The target is preprotein translocase subunit SecB from Anaerostipes hadrus.

Target sequence: MKVSEFQYTNPHLTEVVFTENPNFVMNKEEVEMVRSISSNIKKLEGNHAVISVSLVLGDLDDFENDQPFALKCTVEAKFEWSEKIQNDGKIDILLEKNAQALLIGYLRPIVANITNVSKFPVYNLPFINLNE

Starting minibinder: QIVDKIRMFWFPFPLADGQLEWIPVWYDDDDDEDEEEREELLEEMRQVLDEYAANGGSAADVLEAFRRLLRQ

All structures and binding changes here are computed predictions, with no measurement to confirm them.

Step 1 makes the binder replacements I2M and F9Y, and predicted affinity stays about the same. M2 keeps the backbone hydrogen bond to target I37 and adds contact with I128, while Y9 rests against target E30 as phenylalanine does. The starting design remains the incumbent, the best design so far.

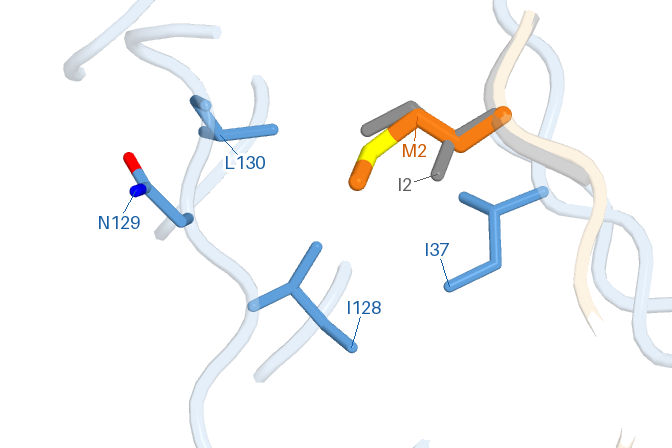
I2M near target I37, I128 and L130, with the old side chain gray, the new one orange and target residues blue. Here and below, any dashes link polar atoms that lie close in one sampled model; the text follows the consensus of the predictions, so the two can differ.

Step 2 combines D4G, M8L, F9Y and D29V, and is predicted to bind better. G4 gives up a salt bridge to target R35 but keeps the backbone bond. L8, still backbone-bonded to target V31, moves from P68 and F120 to P121. Y9 stays against target E30, and position 29 has no steady contact either way. Binder I6 also gains target L57, so adjusted hydrophobic packing may help, though no replacement can be credited alone. All four enter the incumbent.

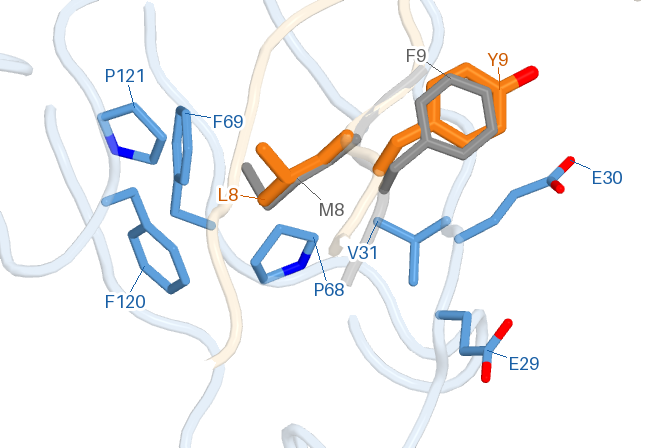
M8L and F9Y with target E30, V31, P68, F120 and P121.

Step 3, I2V with V3E, is predicted to be harmless but no improvement. The shorter V2 loses target L130, while E3 settles against target V34 and S36, which valine only grazes. The effects may cancel or both be small, and neither replacement is kept.

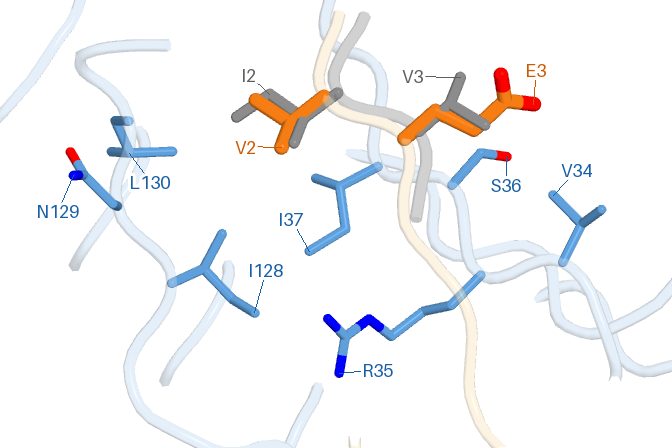
I2V and V3E with target V34, S36, I37 and L130.

Step 4 tries Q1E and V3G, and predicted affinity decreases. E1 keeps contact with target S38 and adds a hydrogen bond to S36, while G3 loses only a marginal contact with target V34. The contacts do not explain the decline, although glycine's flexibility could weaken the binder's first strand. The incumbent stays.

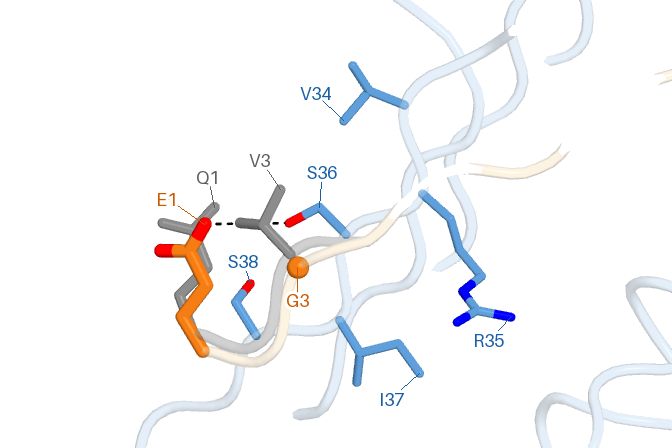
Q1E and V3G beside target residues V34 through S38.

Step 5 brings V3A, K5L, L8Y and D28L, and the model finds this variant far less likely to bind. It cannot be placed reliably, so its contacts are unknown. In the incumbent, V3 hardly meets the target, but K5 and D28 form salt bridges to target E32 and R35, which leucines cannot reproduce. Tyrosine might also crowd the space by target P121. The set is dropped.

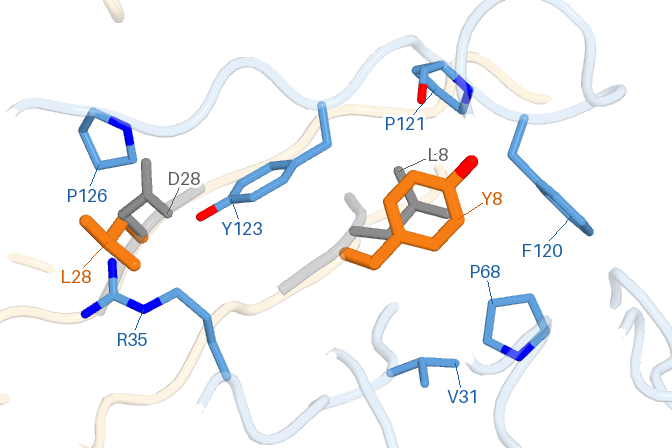
L8Y and D28L with target V31, R35, P121 and Y123.

Step 6, R7F with Y9W, is strongly disfavored by the calculation and is discarded. No dependable bound structure emerges. The incumbent's R7 pairs with target E32 and its Y9 lies against target E30, so trading a positive charge for aromatic bulk plausibly suits this acidic stretch poorly.

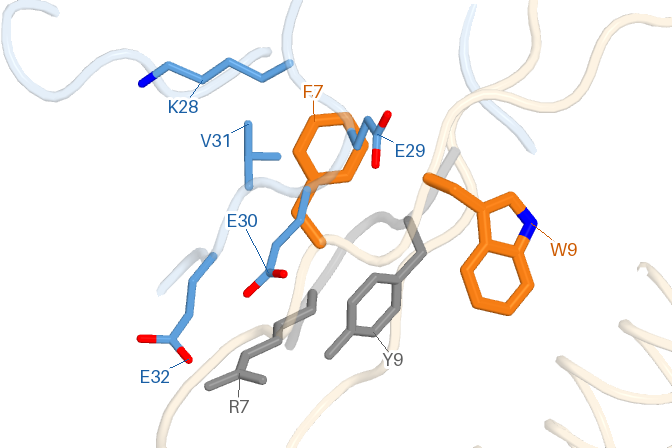
R7F and Y9W, laid onto the earlier design's pose, near target E30 and E32.

Step 7 pairs I2V with I6Q, and predicted affinity falls sharply, leaving the binding geometry uncertain. The incumbent's I6 sits among target M33, R35, L57 and Y123, a largely nonpolar setting where glutamine's amide could lack hydrogen-bond partners. Since I2V is tolerated in step 3, I6Q is the likelier cause. Neither is kept.

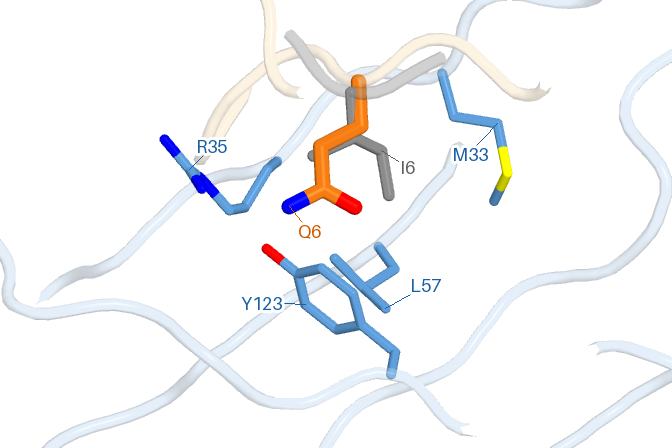
I6Q, laid onto the earlier design's pose, among target M33, R35, L57 and Y123.

Step 8, D28V plus Q72A, is predicted to be harmful. D28, on the binder's second strand, forms a salt bridge with target R35, hydrogen-bonds to Y123 and touches P126. Valine merely brushes R35. Position 72 has no steady target contact before or after, which points to the lost aspartate. The incumbent holds.

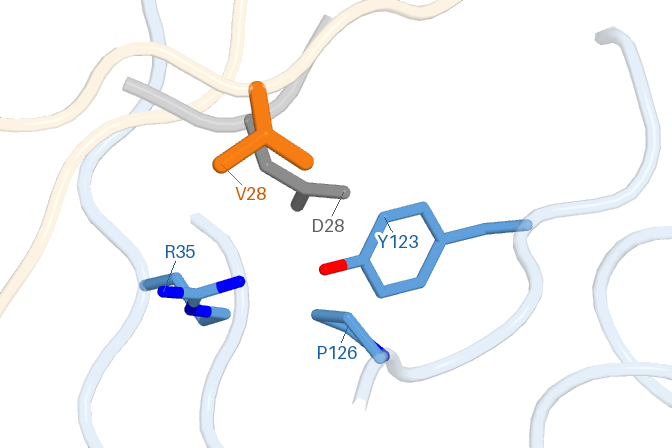
D28V with target R35, Y123 and P126.

Step 9 introduces W10Q and D28S, and the result is predicted to bind worse. Q10 loses tryptophan's contacts with target F24, E30 and V31, while adding a hydrogen bond to the K28 backbone. S28, though polar, keeps neither the salt bridge to target R35 nor the bond to Y123. Either replacement could be responsible, and both are dropped.

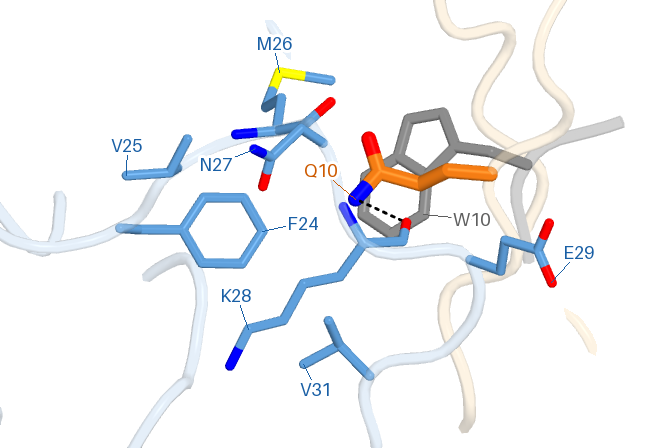
W10Q near target F24, M26, K28, E29 and V31.

Step 10, K5A with D28I, is disfavored by the calculation. A5 loses the salt bridge to target E32 and the contact with V34. I28 still touches target Y123 but makes none of aspartate's polar interactions. Nonpolar contact seems a poor substitute for these charge pairs, and the incumbent is unchanged.

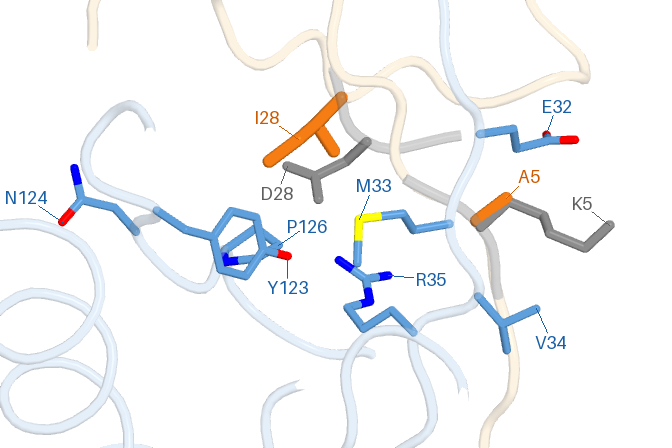
K5A and D28I with target E32, V34, R35 and Y123.

Step 11 makes I2M and P24R, and predicted affinity increases greatly. M2 extends its side-chain contacts from target L130 to I37 and I128 as well. R24 keeps proline's contact with target P121 and adds a hydrogen bond to the K119 backbone. Removing a proline may also suit the second strand. The neutral result in step 1 suggests that P24R matters more, but the background differs and neither is tested alone. Both join the incumbent.

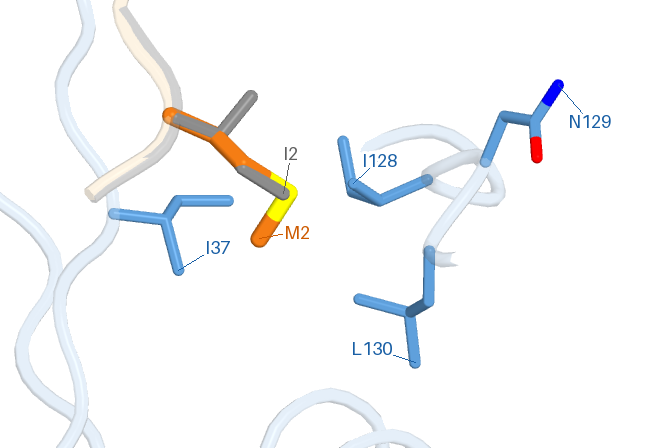
I2M among target I37, I128 and L130.

Step 12, W10R with L42H, is predicted to be helpful. R10 loses tryptophan's contact with target F120, but keeps the backbone bond to E29 and gains a hydrogen bond to the M26 backbone. On the first helix, H42 hydrogen-bonds to target E29 and E30, which leucine scarcely reaches, and binder R38 gains a salt bridge to target E32. Polar and basic groups appear to complement this acidic edge, and the pair is carried forward.

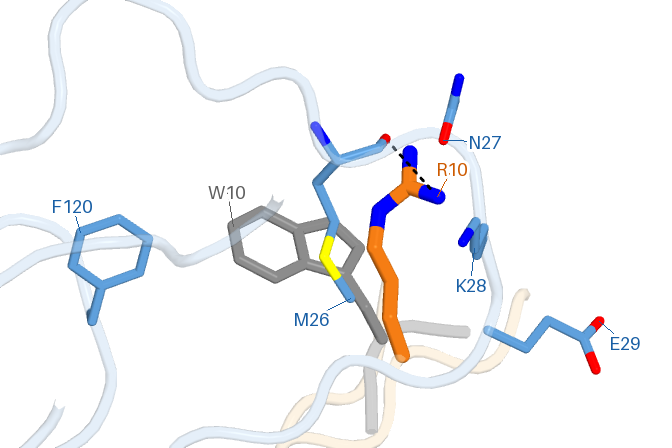
W10R with target M26, E29 and F120.

Step 13 tests Q1S and V3T, with no real change in predicted affinity. S1 touches target S38 as glutamine does, and T3 stays as loosely associated with target V34, R35 and S36 as valine. The incumbent is retained.

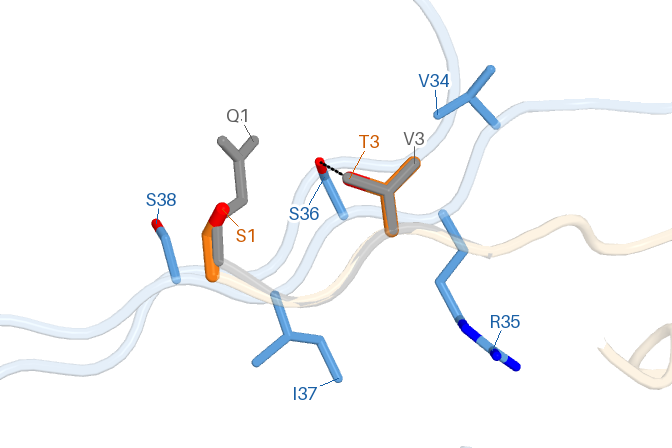
Q1S and V3T beside target residues V34 through S38.

Step 14, Q1S with E40A, is neutral by the model. S1 again meets target S38, and helix position 40 has no steady target contact in either form. A close approach of like charges, binder D31 and target E132, disappears without evident benefit. Neither replacement is adopted.

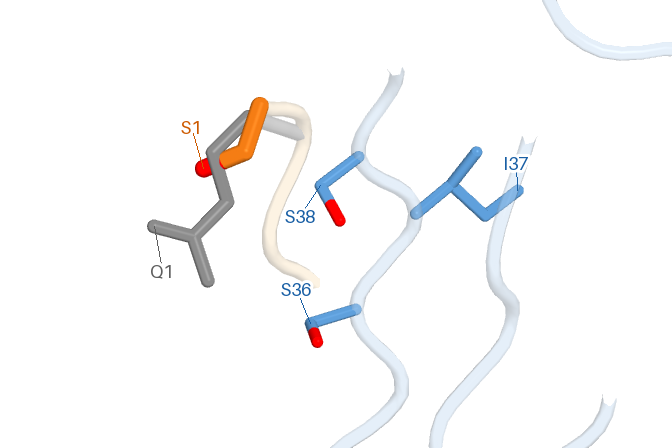
Q1S with target S36, I37 and S38.

Step 15 applies K5R and F66A, and the model rates binding as less likely. R5 preserves the salt bridge to target E32, although binder R38 loses its own. Position 66, on the second helix, makes no steady target contact, so removing its ring may instead disturb the binder's fold. The incumbent stands.

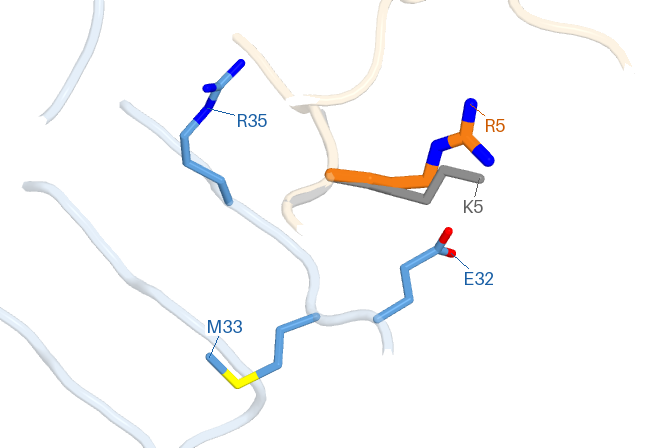
K5R with target E32, M33 and R35.

Step 16, M2A with Y9A, lowers predicted affinity. A2 retains its backbone bond and touches target L130, but loses side-chain contact with I37 and I128. A9 only skims target E30, where tyrosine rests firmly. Reduced packing at either site could explain the result, and both replacements are rejected.

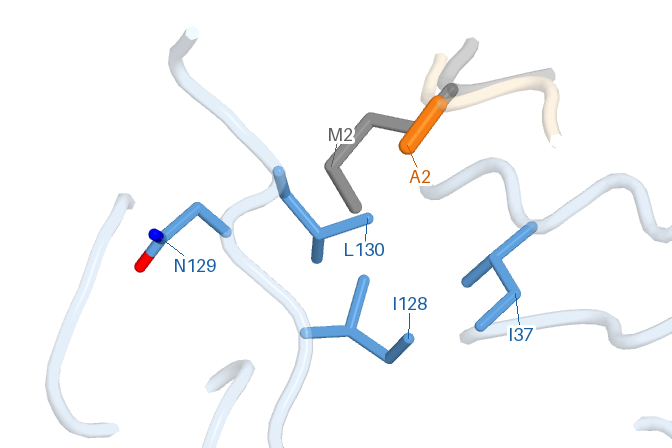
M2A near target I37, I128 and L130.

Step 17 combines M2L, R7H, R10V and D28L, and is predicted to bind far worse. L2 loses methionine's packing, and H7 offers target E30 and E32 hydrogen bonds in place of salt bridges. V10 loses the bond to the target M26 backbone, and L28 loses target R35 and Y123. With so many interactions affected, no single cause stands out. The set is discarded.

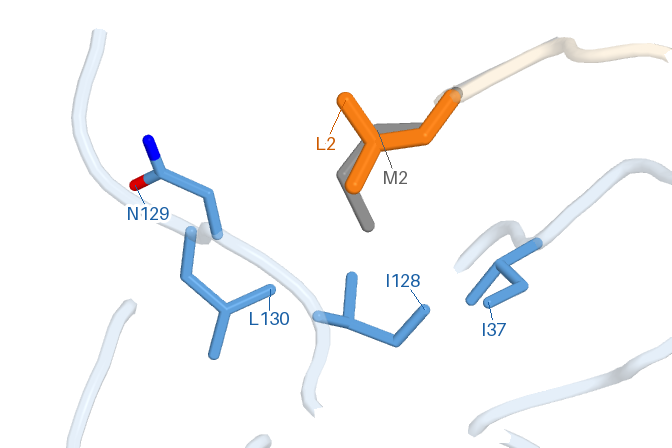
M2L near target I37, I128 and L130.

The best design overall is the incumbent from step 12, carrying I2M, D4G, M8L, F9Y, W10R, P24R, D29V and L42H. It has a confidently modelled interface and is predicted to bind far better than the start.

Final sequence: QMVGKIRLYRFPFPLADGQLEWIRVWYDVDDDEDEEEREELHEEMRQVLDEYAANGGSAADVLEAFRRLLRQ

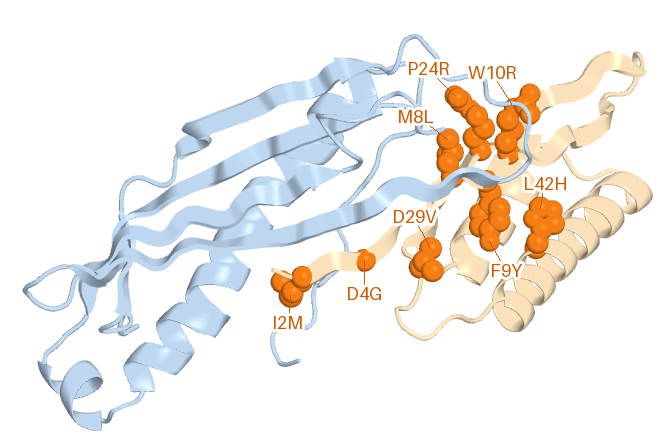
The final complex, with the target pale blue, the binder pale orange and side chains that differ from the start as orange spheres.

The predictions favor a binder strand whose positions 2, 4, 6, 8 and 10 pair through the backbone with target I37, R35, M33, V31 and E29. Along it they favor nonpolar side chains: methionine at 2 toward target I128 and L130, isoleucine at 6 toward M33, L57 and Y123, and leucine at 8 toward P121. The target's acidic E29, E30 and E32 are best matched by basic or hydrogen-bonding groups, here binder K5, R7, R10, R38, H42 and R46, with an aromatic ring at 9.

On the second strand, the favored arrangement has R24 reaching the target K119 backbone, W26 (never varied) against target M33, F69, P121 and Y123, and D28 pairing with target R35. Every variant lacking D28 is predicted to bind worse, though each carries other replacements too. Binder positions 1 and 3 look more tolerant. With the same caution about combined replacements, the predictions argue against glycine at 3, a polar residue at 6, losing the positive charge at 5 or 7, and trimming positions 2, 9 or 66 to alanine.